# A nanobody on the helical face of YcgZ

The surface in question belongs to YcgZ, a two-component-system connector protein from Pantoea. It is a helical face where leucine, isoleucine and phenylalanine side chains lie among charged ones, and a 119-residue nanobody covers it. All structures and binding effects here come from computation, not measurement.

Target sequence: MHNSGNRKPADRFRNHYASDEAEARAFNMGTVVYELIDSGTVISRKSVCCKLLARLERCESPEEEHLYFRMIRSLFGRH

Starting nanobody: QVQLQESGGGLVQAGGSLRLSCAASGISIRGEILAWYRQTPGKQRERIAIIAPDGTANYVDSVKGRFTISRDDAKNTMYLQMNSLIPEDTAVYYCNLRHVLEDETIHFWGRGTQVTVSS

Modelled complex:
Amino acid sequence: MHNSGNRKPADRFRNHYASDEAEARAFNMGTVVYELIDSGTVISRKSVCCKLLARLERCESPEEEHLYFRMIRSLFGRH
Amino acid sequence: QVQLQESGGGLVQAGGSLRLSCAASGISIRGEILAWYRQTPGKQRERIAIIAPDGTANYVDSVKGRFTISRDDAKNTMYLQMNSLIPEDTAVYYCNLRHVLEDETIHFWGRGTQVTVSS
């Protein structure tokens, strides 16, 4: 069966990742890491956490805020 | 039942110091993200400090260098050390715990404690 109208490999791949918390988490962690590299800051749980806390201050949507809270909790092995 | 109870507020002269405490019961603060907010009449409640599970903290500019948030997970208590107080710091101070679940965040709030800084 051919689904040519709505599903190209790149679109399906992009759409699948765009709806997934794992993709959003990877994207945001990646940008945090690059910010740390650009500033010459050692990459650590603490320095990543500092960036995520700063993002929470500028956060403009509940979904973004929730994502950052989950990322912070995951840095420290939450139980 | 989860409860947060602030203490340590009161009247203090400008330039003075106060230490606020927030004791939690019904939930362990270990692993949670905690914050202090304050509210003056006619304004929205403002988050002024936030602390991550490992003690990493962030502050709004108006309190940086003067206020220090800290946590003692063994005592299930969070603190706010407030130094070099100015009349603009007069507000009701609230502690906040954000309990993060898979698809929602549950907020727990204390009842608040009044801080009044006289000139």

Residues are numbered sequentially along each chain, not by an antibody scheme. At the outset, the binder's CDR2 lies across target K46, C49, C50, L53 and F76, CDR1 meets F69 and I72, and CDR3 runs from E65 to R73. Each variant is built on the incumbent, the best design so far, and compared with it. Substitutions always refer to the binder.

## The edges of CDR1 and CDR3

The R30→M + L101→V variant's predicted affinity for the target decreases. Position 30 in CDR1 has no stable contact with either side chain. In CDR3, L101 grazes target H66 and R70, which the shorter valine no longer reaches. So small a loss hardly explains the result.

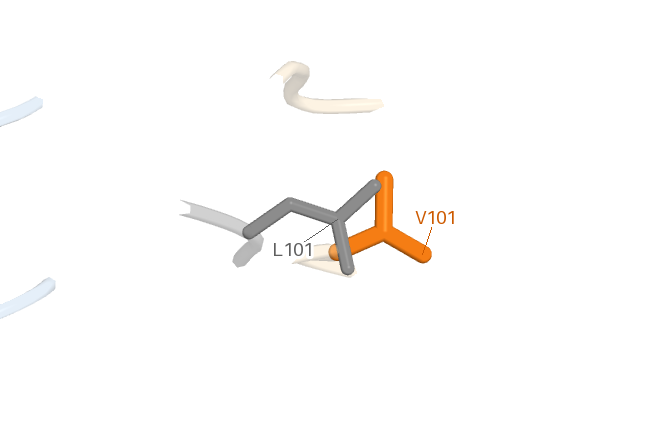
L101→V, with no target residue near enough to draw; close-ups show old side chains in gray, new ones in orange and target residues in blue. Throughout, dashed lines are the polar contacts of just the one model drawn; a bond that most other predictions lack is treated as absent in the text.

In the E32→Y + L101→Y variant, the modelled bond with the target is weaker than in the incumbent. E32 in CDR1 gives up its light touch on target R73, and position 101 again loses H66 and R70. Neither aromatic ring finds a steady partner.

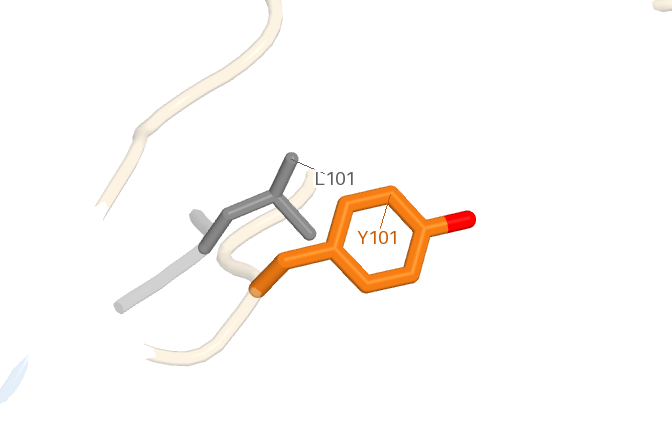
L101→Y, with no target residue close enough to show.

## CDR2 and the neighboring CDR3 loop

Where I50→V + T56→R is made, predicted affinity falls steeply. In the incumbent's CDR2, I50 rests on target L53 and F69, while T56 hydrogen-bonds to K46 and fits against C49, C50 and L53. The variant cannot be placed with confidence. Valine may leave a gap, or arginine may be too large and too positive beside K46.

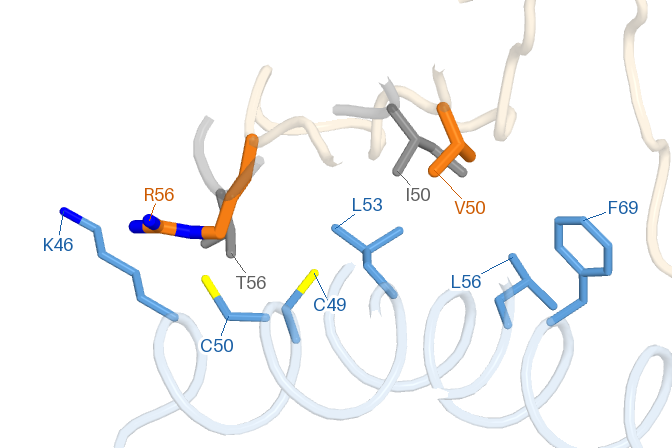
T56→R and I50→V, with target K46, C49, C50, L53, L56 and F69.

It seems that R30→K + E104→G is inconsequential for predicted binding. Lysine keeps a positive charge at a position without steady contacts, and glycine brushes target H66 as the CDR3 glutamate does. The incumbent stays.

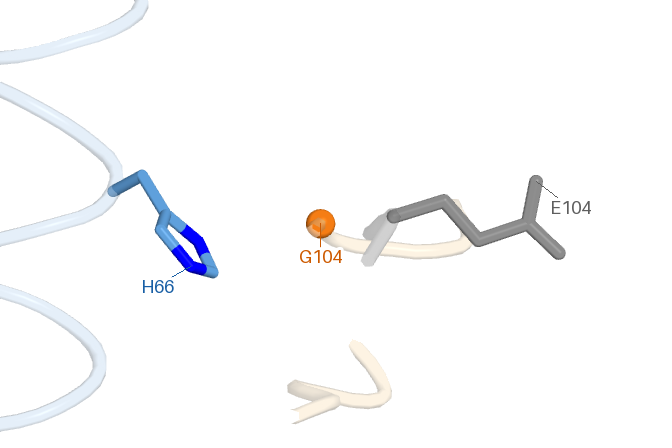
E104→G beside target H66.

The T56→I + L101→G variant's computed affinity decreases. Isoleucine sits against target K46, C49, C50 and L53 but lacks the hydroxyl that bonds to K46. The backbones of binder G101 and E102 gain hydrogen bonds to target R70. The lost hydroxyl may outweigh these gains, although glycine's flexibility could also carry a cost.

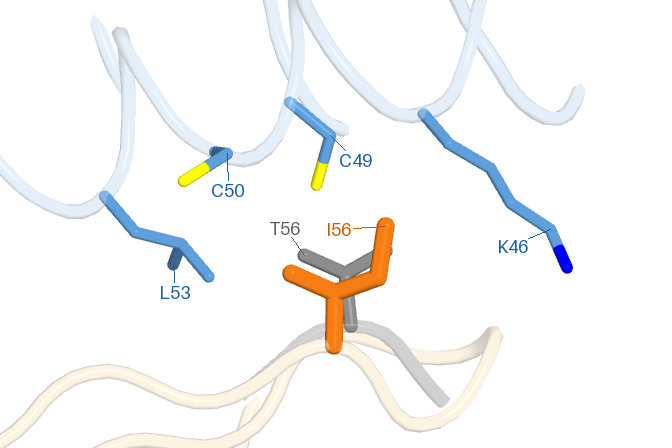
T56→I among target K46, C49, C50 and L53.

In the N58→H + L101→S variant, the predicted bond is stronger than in the incumbent. N58 in CDR2 meets only target L53, whereas the histidine ring also covers A54 and E57. Serine lightly touches the polar H66, R70 and R73. Framework Y37 and Q44 now meet target P9 and R7 in the N-terminal loop, though binder R45 comes near the like-charged K8. Broader packing by histidine is a plausible cause, but neither substitution is isolated. Both carry forward in the new incumbent.

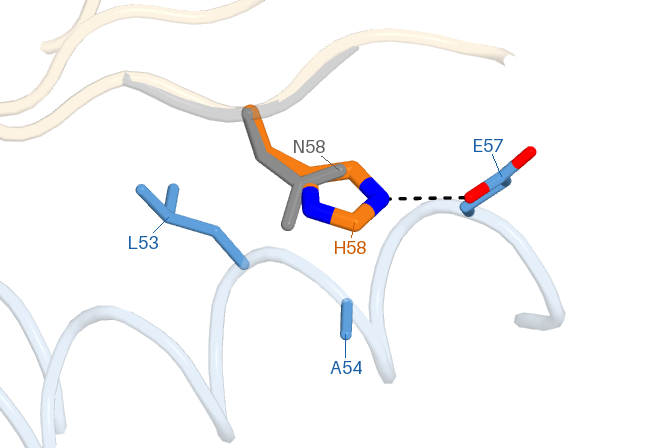
N58→H with target L53, A54 and E57, the old binder laid onto the new pose.

## Around F69 and F76

Where I33→E + E102→D is made, modelled affinity drops sharply. In CDR3, aspartate keeps the packing on target R70 and adds salt bridges to R70 and R73. In CDR1, glutamate takes isoleucine's place against target F69 and I72, and elsewhere binder R47 leaves target L56. Pressing a carboxylate against nonpolar groups strips away its water, probably at a cost the salt bridges cannot repay.

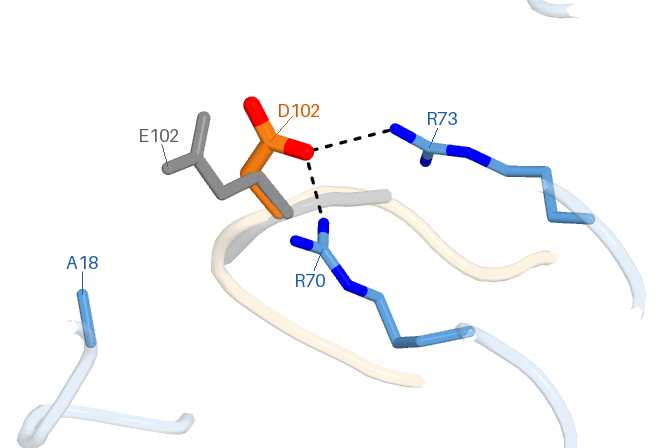
E102→D with target A18, R70 and R73.

D54→S + D103→E, placed in the incumbent, appears strongly unfavorable to predicted binding. Serine in CDR2 still rests on target F76 but removes a negative charge near K46. In CDR3, position 103 exchanges a backbone hydrogen bond with target N15 for a slight touch on H66. The pose shifts and the framework's contacts with target R7, K8 and P9 disappear, so the cause is hard to localize.

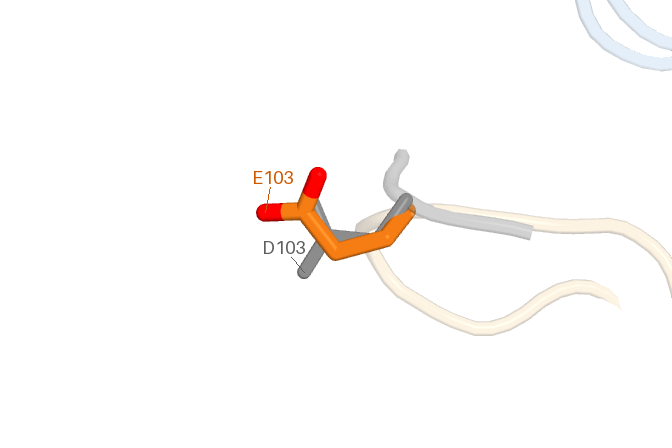
D103→E, with the old binder laid onto the new pose and no target residue in range.

The A52→F + V100→Q variant's predicted affinity decreases greatly. A52 in CDR2 lies just within reach of target C49, L53, I72 and F76. V100 in CDR3 packs against F69 and R70, its backbone bonding to R73. The variant has no reliable pose. A phenyl ring may overfill the space at 52, and polar glutamine may suit F69 poorly.

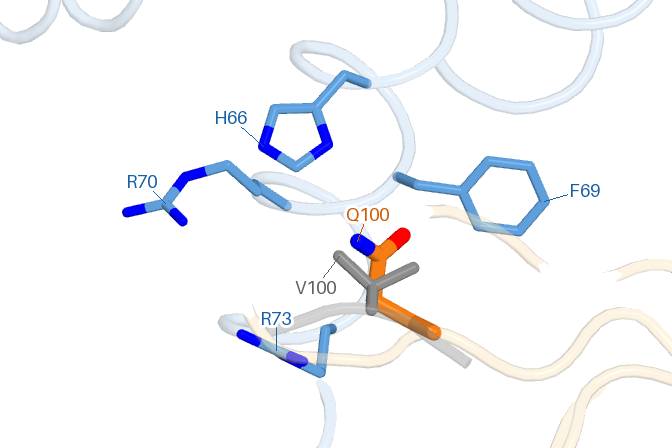
V100→Q with target H66, F69, R70 and R73.

In the D54→G + Y59→E variant, the computed bond is weaker than in the incumbent. These CDR2 positions lose their respective contacts with target F76 and E57, and the framework lets go of the N-terminal loop. Binder S101 gains a backbone hydrogen bond to target R70, but binder D61 approaches E57. Lost packing and repulsion between acids could both contribute.

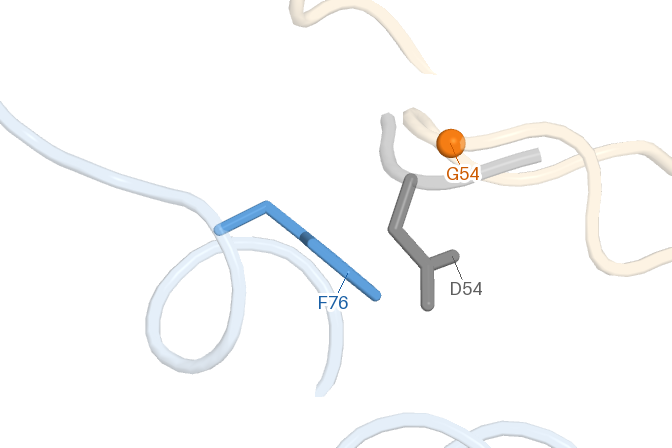
D54→G beside target F76.

Where R30→G + R98→I is made, predicted affinity climbs substantially. Position 30 still has no steady contact. At the base of CDR3, isoleucine gives up arginine's salt bridge with target E65 but stays against F69. Binder V100 gains packing on target R73, while binder R47 and H58 lose packing on L56 and E57. A compact hydrocarbon probably suits F69 better than a charged group does, though glycine may also help by reshaping CDR1. This variant becomes the incumbent, carrying both substitutions forward.

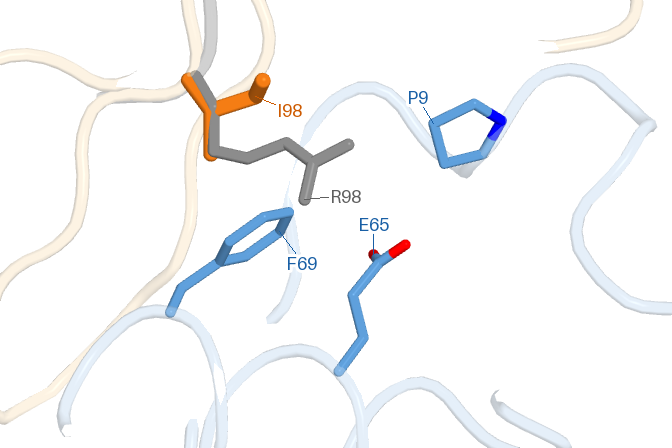
R98→I with target P9, E65 and F69.

It seems that D54→E + I98→D is unfavorable to modelled binding. In this incumbent, D54 forms a salt bridge with target K46; the longer glutamate loses it while staying on F76. Aspartate at 98 returns a charge to the F69 contact. Either change could be costly. Binder T105 gains a backbone hydrogen bond to target H66, and the framework loses R7, K8 and P9.

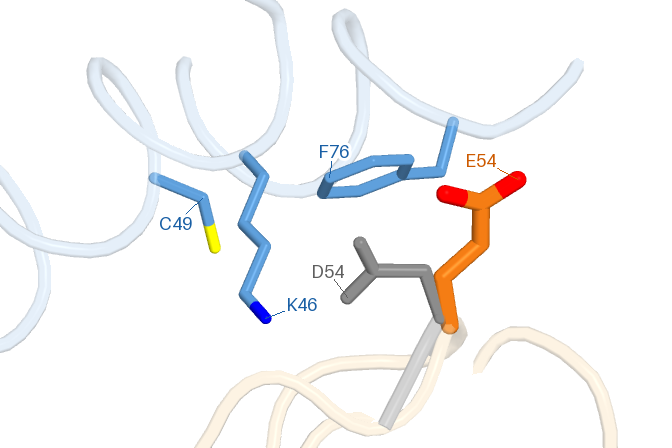
D54→E with target K46, C49 and F76.

## The rim near H66 and the N-terminal segment

The G31→L + D103→A variant's predicted affinity is maintained, and the incumbent stays. In CDR1, position 31 trades a backbone hydrogen bond to target R73 for a glancing contact with F76. Position 103 loses its bond with N15 and just reaches H66, to which the backbone of binder T105 now bonds. The framework again loses R7, K8 and P9, suggesting that these contacts contribute little.

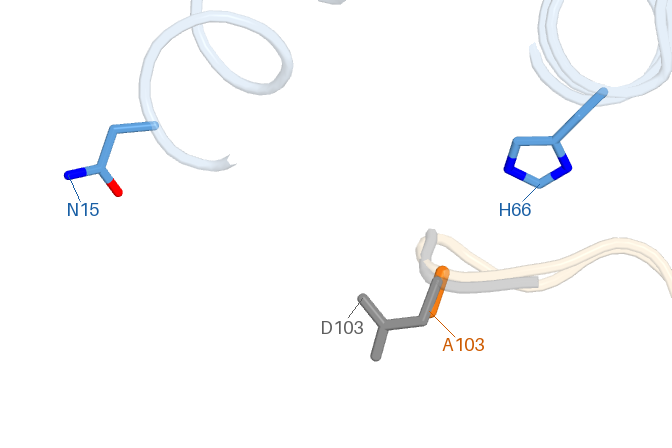
D103→A with target N15 and H66.

In the S101→T + D103→N variant, the modelled bond is about as strong as in the incumbent, which is retained. Threonine adds a light touch on target R73 to those on H66 and R70. Asparagine grazes H66, and both the N15 bond and the same framework contacts lapse without evident cost.

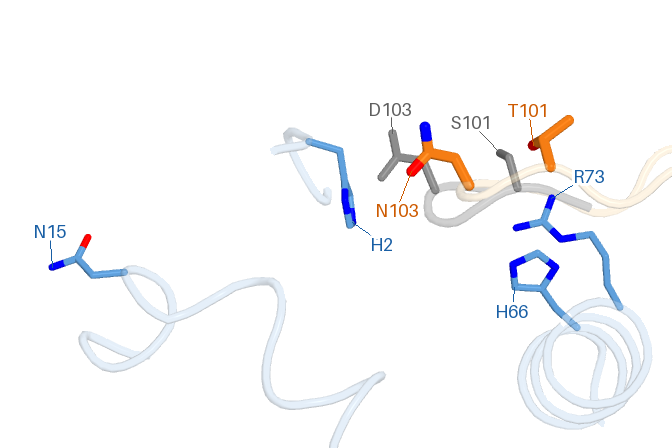
D103→N and S101→T with target H2, N15, H66 and R73.

Where S101→W + T105→V is made, computed affinity is preserved, leaving the incumbent in place. Tryptophan finds no steady partner. Valine packs on target H66 and F69 but loses threonine's hydrogen bond to H66 and its backbone pairing with F13. The pose shifts, releasing those framework contacts, and the backbone of binder D103 bonds to target R70, perhaps in compensation.

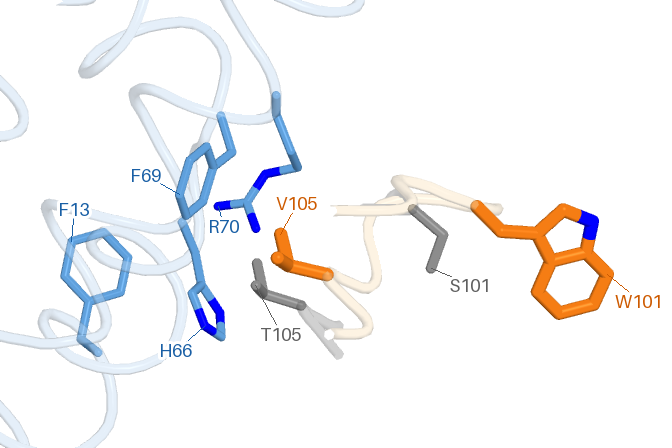
T105→V and S101→W with target F13, H66, F69 and R70.

A57→K + E102→D seems inconsequential for predicted binding and is not carried forward. Lysine in CDR2 only skims target L53, as alanine does. Aspartate again forms salt bridges with R70 and R73, while its bond to N15 and the framework contacts are lost. Its tolerance here points to I33→E as the likelier cause of the earlier drop, although the backgrounds differ.

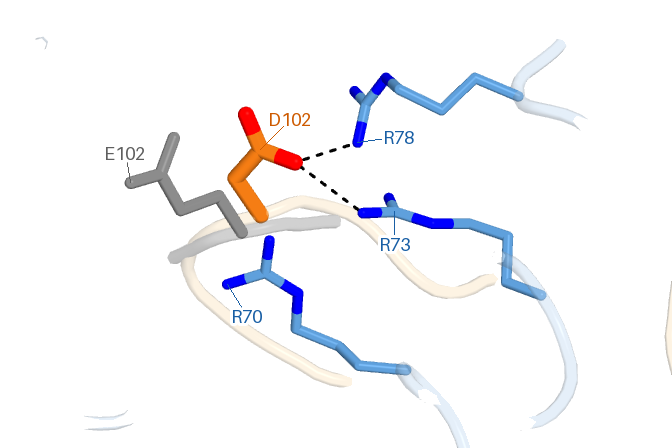
E102→D with target R70, R73 and R78.

The G31→T + S101→D variant's expected affinity is maintained, so the incumbent stands. Threonine keeps the hydrogen bond to target R73, which uses the binder's backbone. Aspartate, like serine, only brushes H66 and R70, forming no salt bridge.

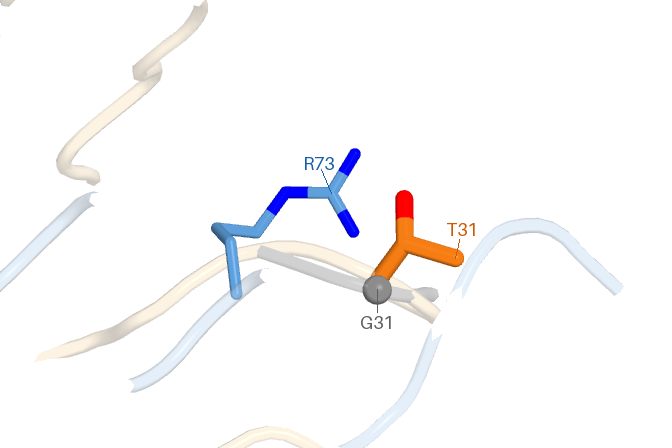
G31→T beside target R73.

In the D103→G + T105→S variant, the predicted bond is about as strong as in the incumbent, and neither substitution is kept. Serine retains the hydrogen bond to target H66 and the packing on F69, and adds a backbone bond to H66. Binder T56 gains packing on target K46. The backbone pairings with F13 and N15 go, along with the framework's hold on R7, K8 and P9.

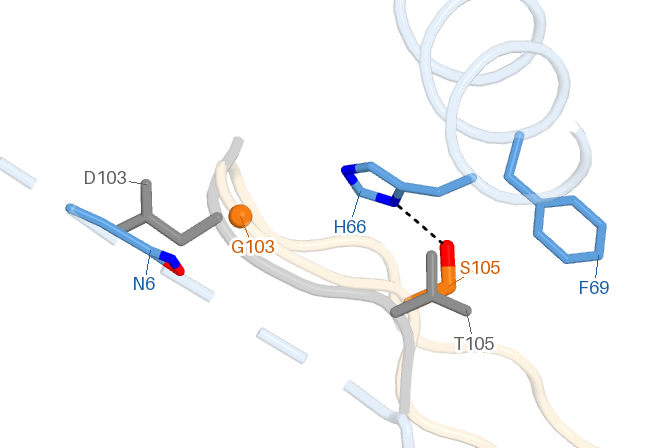
T105→S and D103→G with target N6, H66 and F69, the old binder laid onto the new pose.

## The whole interface

The best design overall carries R30→G + N58→H + R98→I + L101→S. Its predicted binding is far better than that of the start, and its interface is modelled with confidence. Target E65, which lost binder R98, pairs here with framework R47.

Final nanobody: QVQLQESGGGLVQAGGSLRLSCAASGISIGGEILAWYRQTPGKQRERIAIIAPDGTAHYVDSVKGRFTISRDDAKNTMYLQMNSLIPEDTAVYYCNLIHVSEDETIHFWGRGTQVTVSS

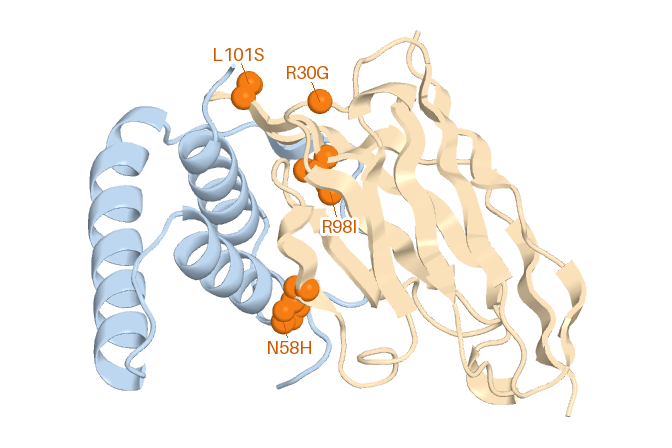
The final complex, with the target in pale blue, the binder in pale orange and side chains that differ from the start as orange spheres.

Because substitutions come in pairs, preferences at single positions remain inferences. The predictions favor compact nonpolar side chains on target F69, I72 and L53, supplied by binder I33, I50, I98 and V100, with a small residue at 52. Beside target K46 they favor binder T56 and D54, whose short polar side chains offer a hydrogen bond and a salt bridge. Histidine at binder 58, spanning target L53 to E57, and glycine at 30 each belong to a favored pair.

In the final background, binder positions 31, 57, 101, 102, 103 and 105 tolerate the changes tried, and neither extra salt bridges at the rim nor contacts with the target's N-terminal loop appear decisive. The predictions argue against charge on F69, added bulk at binder 52 or 56, and the loss of either polar partner of target K46.